Side-chain changes in an antibody Fv against a tyrocidine synthase 3 carrier domain

The target is the carrier domain of tyrocidine synthase 3 from Brevibacillus parabrevis.

Target sequence: APRNEWEAKLAAIWESVLGVEPIGVHDHFFELGGHSLKAMHVISLLQRSFQVDVPLKVLFESPTIAGLAPLVAAAR

Starting Fv, with each chain numbered sequentially: VH: QVQLQQPGAELVKPGASVKLSCKASGYTFTNHEMNWVKQRPGQGLEWIGNVYPKLGSINYNEKFKNKATLTVDTSSSTAYMQLSSLTSDDSAFYYCVRYTFNGFDYWGQGTLVTVSA VL: EIVMTQAAPSVPVTPGESVSISCRSSKSLLVGDDVLYLNWFLQRPGQSPQLLIYRASNRASGVPDRFSGSGSETAFTLRTSRVEAEDVGVYYCMQFKELPFTFGSGTKLELK

Computed backbone of the complex, before any changes:
């Protein structure tokens, strides 16, 4: 379960892109059916919704909500 | 099967406003951005803006920022676009279009808005 | 904003011919290593646009295999081999790499 606002925002985006609910904050994006096209979609939705630019490679390197959330928060 | 249902036509007077609807079915409405596109009769296509229903976030083409207002009602899986201060330049077909990582995959039938004195 | 150019406003065709329609973008549509953010649509008379090709080279569901797409970062081609009567209409390219999403001006495929 999400533990803060950024984990909740990321969970909402991942749920819509992956078509999976609920998503745990330690679940692995690519194990839930993610792939590079869906990862690009997640990055685009972050940019359009929150004006946060996250490089695609960051999602590959930090493929859980728990790992990604502090990086997204810092990139504001 | 995915369907985006729009009313066929709206006749409106200059200076008035109109609210166009797009009812979605056959998919999870909140999972995909809904886009709006303008086409004047016999002319090309212009992107107006979109809404991401999951988060309520909205993006506008700067050209339409003071003309169009986009909203959604997630309980009815319906997207809306209100056009304000109508002039003859606003007479056009208006389409709703679903976005996926494949781009614009499903289009509504379009609503023909006619602005007539 | 990215400008999409379709230089030919119309292409006359005889049924059974092979046809190519070109589209250029003012900026690369490449994302990551190999994904091109370009759609092709067909708008038949009296109808809304229909997706034909997504991500430059992939046929949408239900689209006949006589349609194919190809391209590089800024130059894109839609081909149809053996044109049929139902292929007449206006073909649009669209970029979906960045906002605002933008369309080419269209190329009308007309029977001679």
């Amino acid at each position: 379960a999400p533990r803060n606002e950024w984990e909740a925002k990321l969970a909402a985006i991942w749920e819509s892109v992956l078509g999976v609910e609920p998503i745990g904050v330690h679940d692995h994006f690519f194990e839930l059916g993610g792939h590079s096209l869906k990862a690009m979609h997640v990055i685009s939705l972050l940019q359009r919704s929150f004006q946060v630019d996250v490089p695609l490679k960051v999602l590959f390197e930090s493929p859980t909500i728990a790992g990604l959330a502090p990086l997204v928060a810092a990139a504001r | 099967q995915v369907q985006l249902q729009q009313p066929g036509a709206e006749l409106v007077k200059p200076g008035a406003s109109v609210k166009l609807s797009c009812k979605a079915s056959g998919y999870t409405f909140t999972n995909h951005e809904m886009n709006w596109v303008k086409q004047r009769p016999g002319q090309g296509l212009e992107w107006i803006g979109n809404v991401y229903p999951k988060l309520g976030s909205i993006n506008y083409n700067e050209k339409f920022k003071n003309k169009a207002t986009l909203t959604v009602d997630t309980s009815s899986s319906t997207a809306y676009m209100q056009l304000s201060s109508l002039t003859s330049d606003d007479s056009a077909f208006y389409y709703c279009v679903r976005y996926t990582f494949n781009g614009f995959d499903y289009w509504g039938q379009g609503t023909l808005v006619t602005v007539s004195a | 904003e990215i400008v999409m150019t379709q230089a030919a406003p119309s292409v006359p065709v005889t049924p059974g011919e092979s046809v190519s329609i070109s589209c250029r973008s003012s900026k690369s549509l490449l994302v990551g290593d190999d994904v091109l953010y370009l759609n092709w649509f067909l708008q038949r008379p009296g109808q809304s646009p229909q997706l034909l090709i997504y991500r430059a080279s992939n046929r949408a569901s239900g689209v006949p295999d006589r349609f194919s797409g190809s391209g590089s970062e800024t130059a894109f081609t839609l081909r149809t081999s053996r044109v049929e009567a139902e292929d007449v209409g206006v073909y649009y390219c669209m970029q979906f790499k960045e906002l605002p999403f933008t369309f080419g001006s269209g190329t009308k495929l007309e029977l001679k």

All structures and binding outcomes here are predicted rather than measured.

The first trial changes heavy tyrosine 52 to glycine and heavy lysine 54 to threonine, both in CDR-H2. The mutant looks like a large step backward in predicted binding and has no reliable pose. In the starting design, Tyr52 hydrogen-bonds to target Ser16 and packs against Leu45, while Lys54 lies against target Ala12 and Ser16 and forms a salt bridge with Glu21. Losing the ring, the charge or both could explain the result.

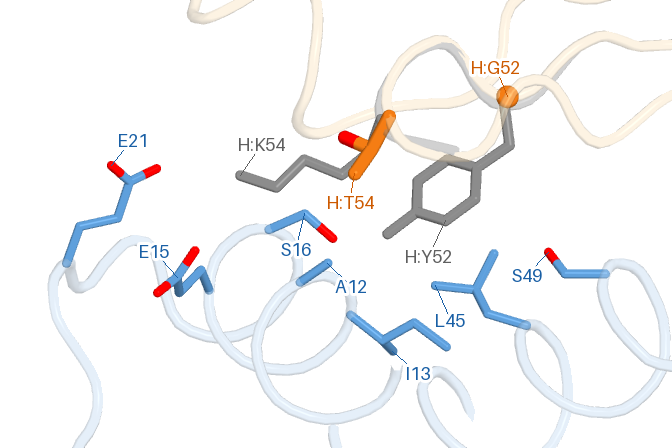
Heavy Tyr52 to glycine and Lys54 to threonine, overlaid on the earlier pose near target Ser16, Glu21 and Leu45, with old side chains gray, new ones orange and target residues blue. Here and below, any dashes link polar atoms that lie close in one sampled model; the text counts only contacts that most of the models share.

Changing heavy tyrosine 52 to phenylalanine and heavy leucine 55 to aspartate renders the binder far less potent in prediction, with no dependable pose. Phenylalanine keeps the ring but lacks the hydroxyl. Aspartate puts a charge where CDR-H2 Leu55 meets target Ile13 and Phe50, a plausible penalty on so hydrophobic a patch.

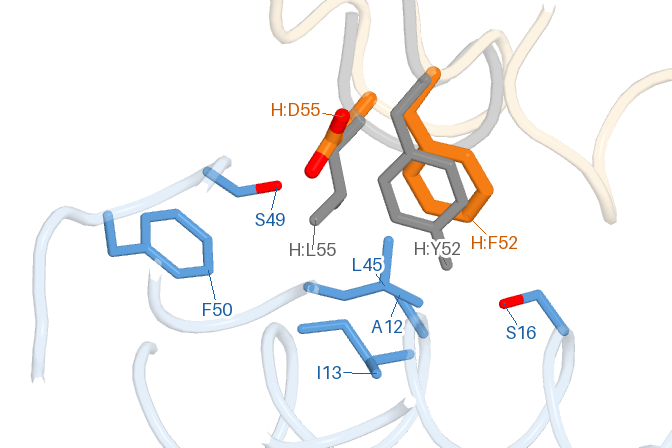
Heavy Tyr52 to phenylalanine and Leu55 to aspartate, overlaid on the earlier pose near target Ile13, Ser16, Leu45 and Phe50.

With heavy leucine 55 to isoleucine and heavy tyrosine 99 to tryptophan, the variant's affinity probably sinks far below the incumbent's, and its placement is uncertain. Isoleucine branches closer to the backbone and may fit target Ile13 and Phe50 poorly. Tryptophan may be too bulky where Tyr99, in CDR-H3, rests on target His41.

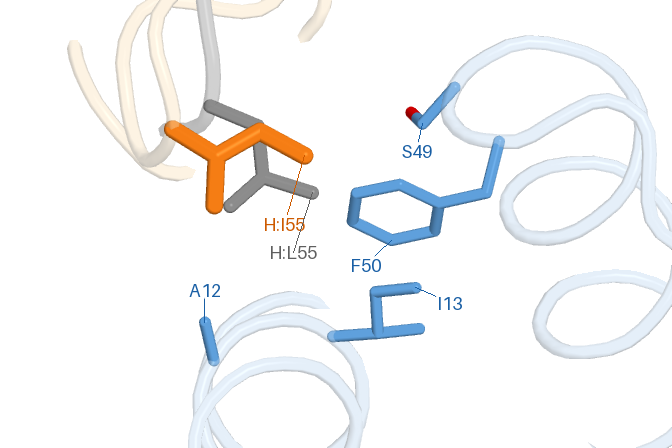
Heavy Leu55 to isoleucine beside target Ile13 and Phe50.

Given heavy asparagine 59 to aspartate and light glycine 32 to leucine, predicted binding drops sharply and no pose is trustworthy. Asn59, in CDR-H2, packs against target Arg48, so an acid seems chemically reasonable there. Gly32, in CDR-L1, only grazes target Met40, and a leucine may strain the loop. The contacts do not settle the cause.

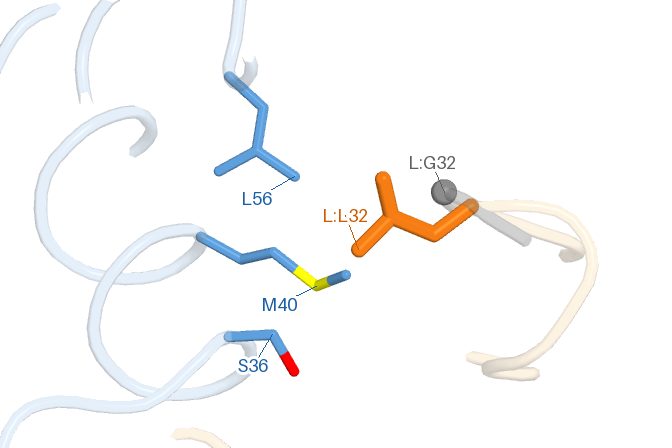
Light Gly32 to leucine, overlaid on the earlier pose near target Ser36, Met40 and Leu56.

The next mutant combines light valine 31 to serine with light leucine 99 to tyrosine. It looks like a major setback in the model, which cannot place it reliably. Serine removes the hydrophobic surface that CDR-L1 Val31 offers target Met40, and tyrosine may crowd the spot where CDR-L3 Leu99 meets target Arg48.

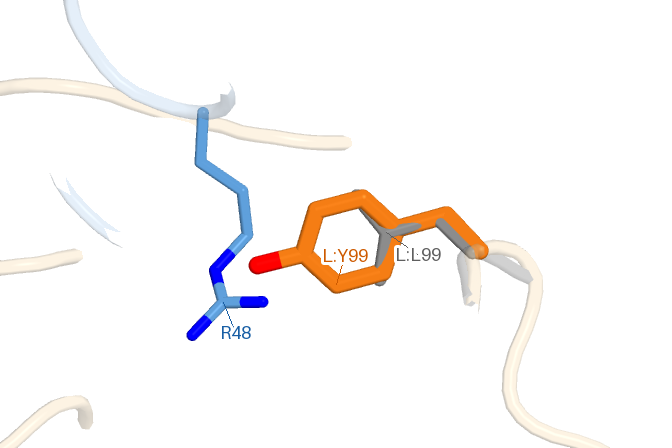
Light Leu99 to tyrosine, overlaid on the earlier pose beside target Arg48.

Heavy serine 57 to isoleucine with light valine 35 to glycine is predicted to make the binder less potent. In CDR-H2, Ile57 still touches target Ser49 but cannot keep the serine's hydrogen bond. In CDR-L1, Gly35 gives up the valine's packing on target Leu37 and only brushes Met40. Heavy Leu55 also trades target Ile13 for Ala12. Both changes remove interactions, so both may contribute.

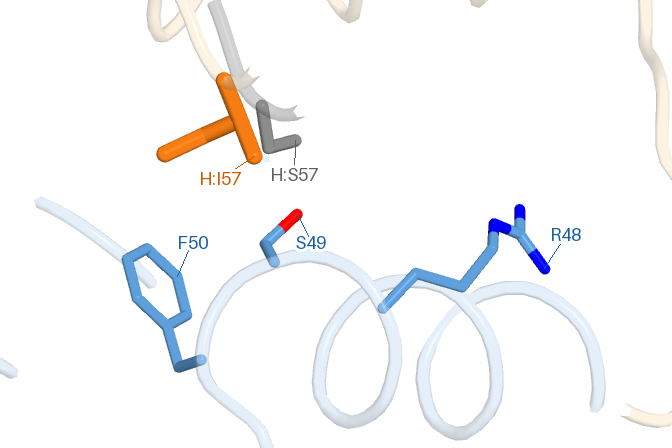
Heavy Ser57 to isoleucine near target Arg48, Ser49 and Phe50.

After heavy asparagine 31 to leucine and heavy lysine 54 to tryptophan, affinity probably falls far below the incumbent's, and the pose is unresolved. Asn31, in CDR-H1, lies against target Ser16, a polar partner with little to offer leucine. Tryptophan adds bulk and cannot replace the lysine's salt bridge to target Glu21.

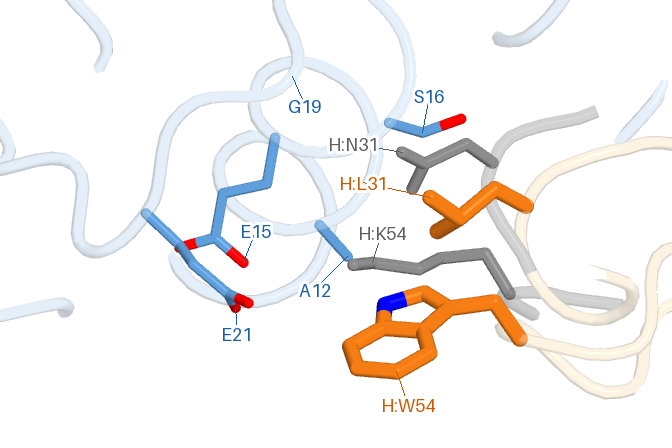
Heavy Asn31 to leucine and Lys54 to tryptophan near target Glu15, Ser16 and Glu21.

With heavy asparagine 31 to alanine and heavy tyrosine 99 to serine, computed binding drops. Ala31 replaces packing on target Ser16 with a backbone hydrogen bond to it, while Ser99 loses target His41 and finds no stable partner. The missing aromatic contact is the likelier cost, although it is not tested alone.

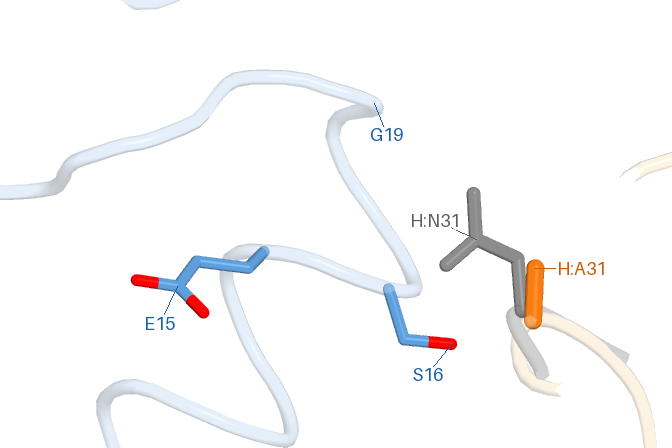
Heavy Asn31 to alanine near target Glu15, Ser16 and Gly19.

The mutant carrying heavy lysine 54 to arginine and light valine 35 to glutamate looks like an improvement in predicted binding, and it becomes the incumbent with both changes. Arg54 keeps the contacts with target Ala12, Ser16 and Glu21 and adds a salt bridge to Glu15, plausibly because its broad guanidinium group can span neighboring acids. Glu35 preserves packing on target Leu37 and Met40, presumably through its methylene groups. Neither change can be credited separately.

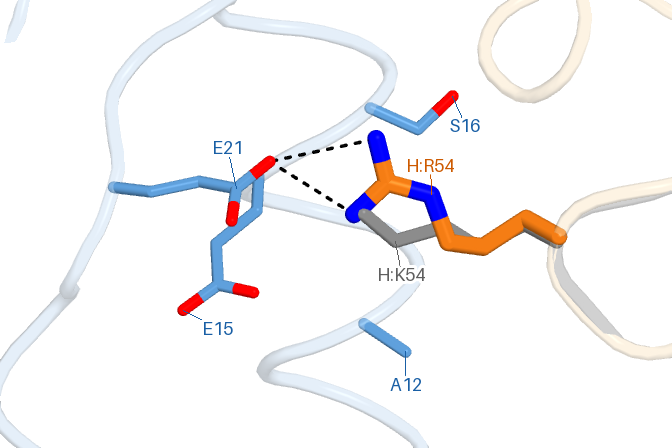
Heavy Lys54 to arginine beside target Ala12, Glu15, Ser16 and Glu21.

Light valine 31 to proline with light alanine 56 to glycine renders the binder much less potent in the model. Pro31 still packs against target Met40, but light Glu35 loses its own contact with that residue. Position 56, in CDR-L2, makes no lasting target contact in either form. Proline may be reshaping CDR-L1.

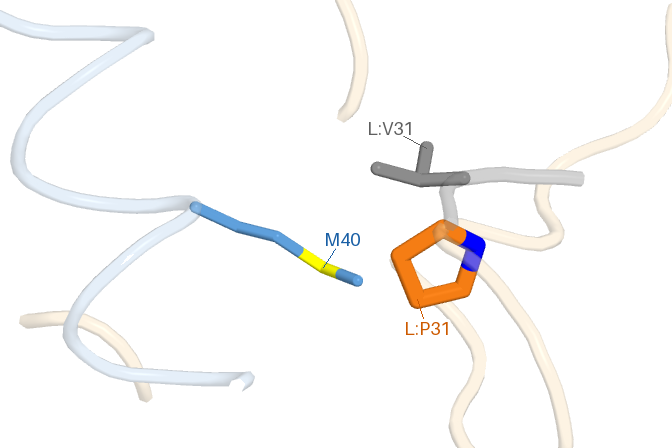
Light Val31 to proline beside target Met40.

Pairing heavy arginine 54 to lysine with light valine 31 to proline probably leaves affinity far below the incumbent's. Lys54 retains the salt bridges to target Glu15 and Glu21 but no longer packs on Ser16. Pro31 disengages from target Met40, which light Tyr37 now contacts. Proline is common to this loss and the previous one, making it the stronger suspect.

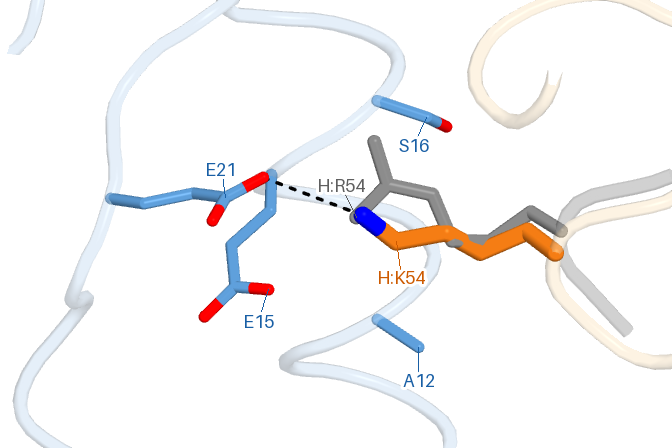
Heavy Arg54 to lysine near target Ala12, Glu15, Ser16 and Glu21.

Given heavy arginine 54 to histidine and heavy serine 57 to glutamine, modelled binding falls steeply, without a credible pose. Histidine is shorter and mostly neutral, so it is unlikely to sustain salt bridges to target Glu15 and Glu21. Glutamine may be too long to reproduce the serine's hydrogen bond to target Ser49.

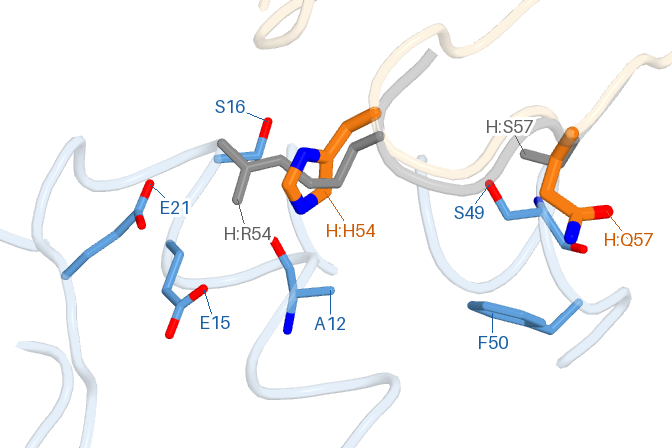
Heavy Arg54 to histidine and Ser57 to glutamine near target Glu15, Glu21 and Ser49.

Heavy arginine 54 to leucine with light tyrosine 37 to histidine looks like a large step backward, and the prediction settles on no clear pose. Tyr37, in CDR-L1, has only marginal contact with target Leu37 and Met40, though it could support its loop. Leucine removes the charge facing target Glu15 and Glu21, and every trial that does so has fared badly, albeit always alongside another change.

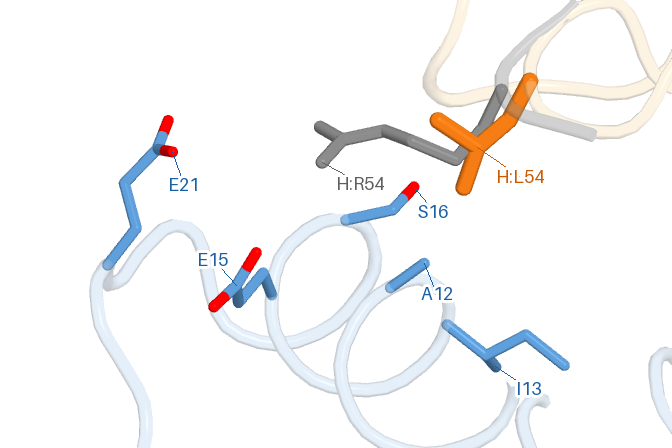
Heavy Arg54 to leucine near target Glu15, Ser16 and Glu21.

Heavy leucine 55 to valine with heavy tyrosine 99 to tryptophan is expected to make the binder far less potent, and its placement is unreliable. Valine shortens the reach toward target Ile13 and Phe50, while tryptophan enlarges a ring that sits against target His41 and Arg48 in the incumbent. As in the earlier isoleucine pairing, a beta-branched residue accompanies Trp99, so their effects remain entangled.

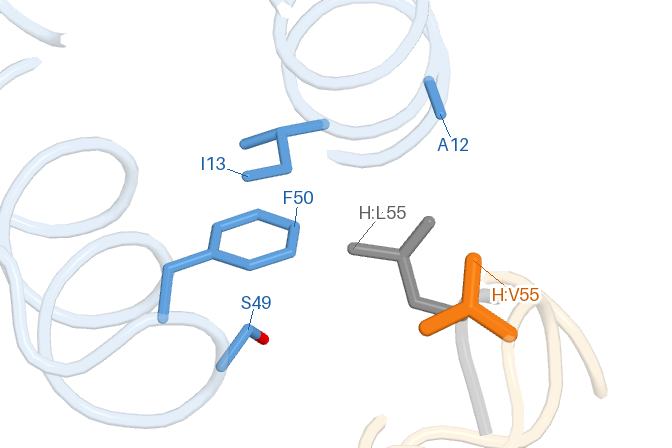
Heavy Leu55 to valine, overlaid on the earlier pose near target Ala12, Ile13 and Phe50.

With heavy asparagine 31 to leucine and light tyrosine 37 to aspartate, the variant's affinity probably sinks far below the incumbent's. Leu31 keeps the contact with target Ser16, but heavy Arg54 loses it, and Asp37 gives up the tyrosine's faint contacts with target Leu37 and Met40. These small shifts do not readily explain so large a loss.

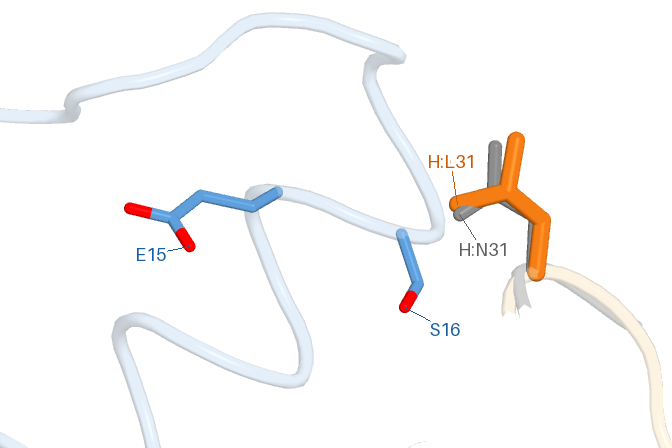
Heavy Asn31 to leucine beside target Glu15 and Ser16.

Given heavy tyrosine 52 to asparagine and heavy phenylalanine 101 to valine, predicted binding declines. Asn52 loses the hydrogen bond to target Ser16 and only skims Leu45 and Ser49. In CDR-H3, Val101 keeps target Leu37 and His41 but does not reach Lys38 as the phenylalanine does. The smaller side chains appear to cover these helical surfaces less fully.

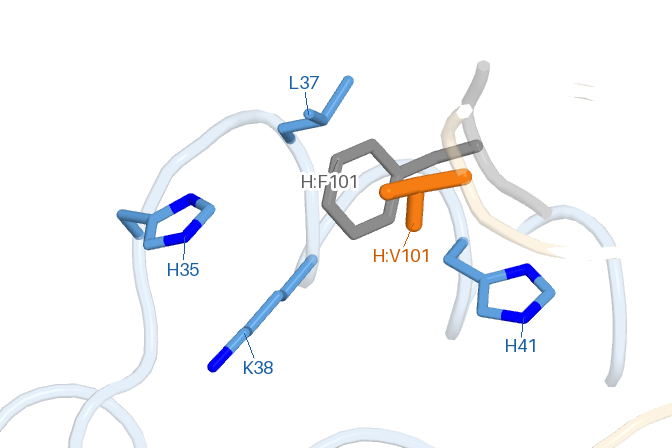
Heavy Phe101 to valine near target Leu37, Lys38 and His41.

The mutant with heavy tyrosine 52 to phenylalanine and heavy serine 57 to threonine looks like a step forward in computed binding, and both changes pass into the incumbent. Phe52 packs against target Ser16 and Leu45 without the tyrosine's hydrogen bond. Thr57 adds a methyl group while keeping the hydrogen bond to target Ser49, and heavy Leu55 gains contact with Ala12. Closer packing may explain the gain. This tolerance of Phe52 also points to heavy Asp55 as the main problem in the second trial.

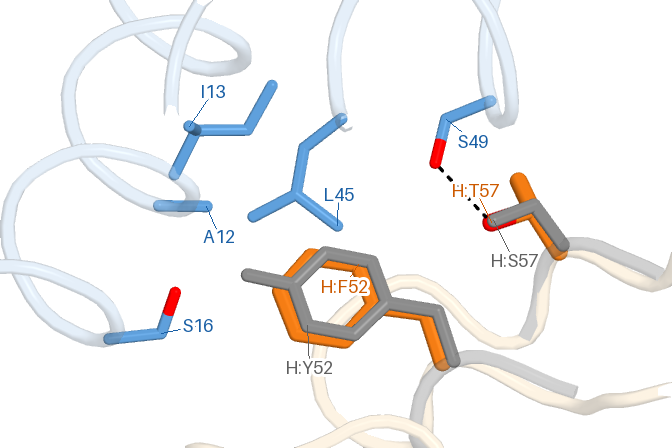
Heavy Tyr52 to phenylalanine and Ser57 to threonine near target Ser16, Leu45 and Ser49.

Heavy arginine 54 to lysine with light aspartate 33 to isoleucine leaves the binder about equally potent in prediction, so the incumbent stands. Lys54 loses target Glu15 but keeps Ala12, Ser16 and the salt bridge to Glu21. Light position 33, in CDR-L1, has no stable target contact either way, and light Phe101 gains packing on target Arg48. Positive charge at heavy 54 thus seems to matter more than arginine itself.

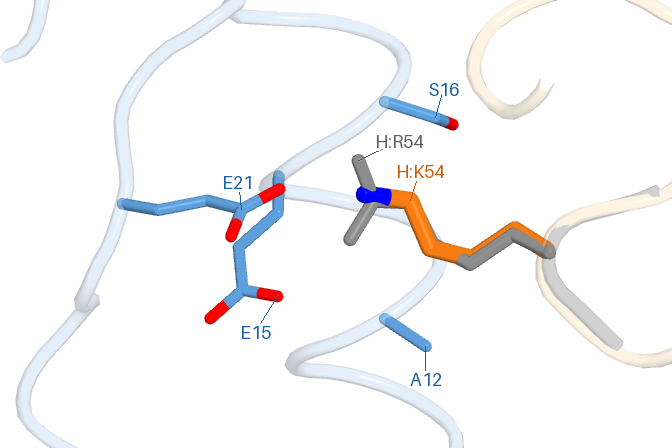
Heavy Arg54 to lysine beside target Ala12, Glu15, Ser16 and Glu21.

The best design carries heavy Phe52, Arg54 and Thr57 and light Glu35. It has a confidently modelled interface and is predicted to bind far better than the start.

Final sequence: VH: QVQLQQPGAELVKPGASVKLSCKASGYTFTNHEMNWVKQRPGQGLEWIGNVFPRLGTINYNEKFKNKATLTVDTSSSTAYMQLSSLTSDDSAFYYCVRYTFNGFDYWGQGTLVTVSA VL: EIVMTQAAPSVPVTPGESVSISCRSSKSLLVGDDELYLNWFLQRPGQSPQLLIYRASNRASGVPDRFSGSGSETAFTLRTSRVEAEDVGVYYCMQFKELPFTFGSGTKLELK

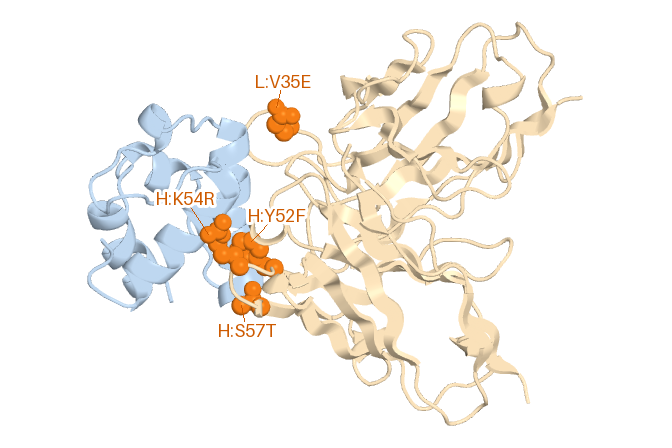
The final complex, with the target pale blue, the binder pale orange and side chains that differ from the start as orange spheres.

For this target, the predictions favor a CDR-H2 with an aromatic ring at heavy 52 against target Ser16 and Leu45, a long positive side chain at 54 facing Glu15 and Glu21, leucine at 55 on Ile13 and Phe50, and a small hydroxyl-bearing residue at 57 for Ser49. They also favor keeping heavy Tyr99 and Phe101 against target His41 and its neighbors, and light Val31 and a side chain with some reach at light 35 against target Met40. Target Arg48 is held by a salt bridge from heavy Glu33, which is never varied, and by heavy Asn59 and light Leu99.

The predictions disfavor neutral residues at heavy 54, acidic or beta-branched ones at heavy 55, much smaller replacements for the contacting rings, tryptophan at heavy 99, leucine at heavy 31, proline at light 31 and replacing light Tyr37. Because every trial pairs its changes, each of these preferences is an inference.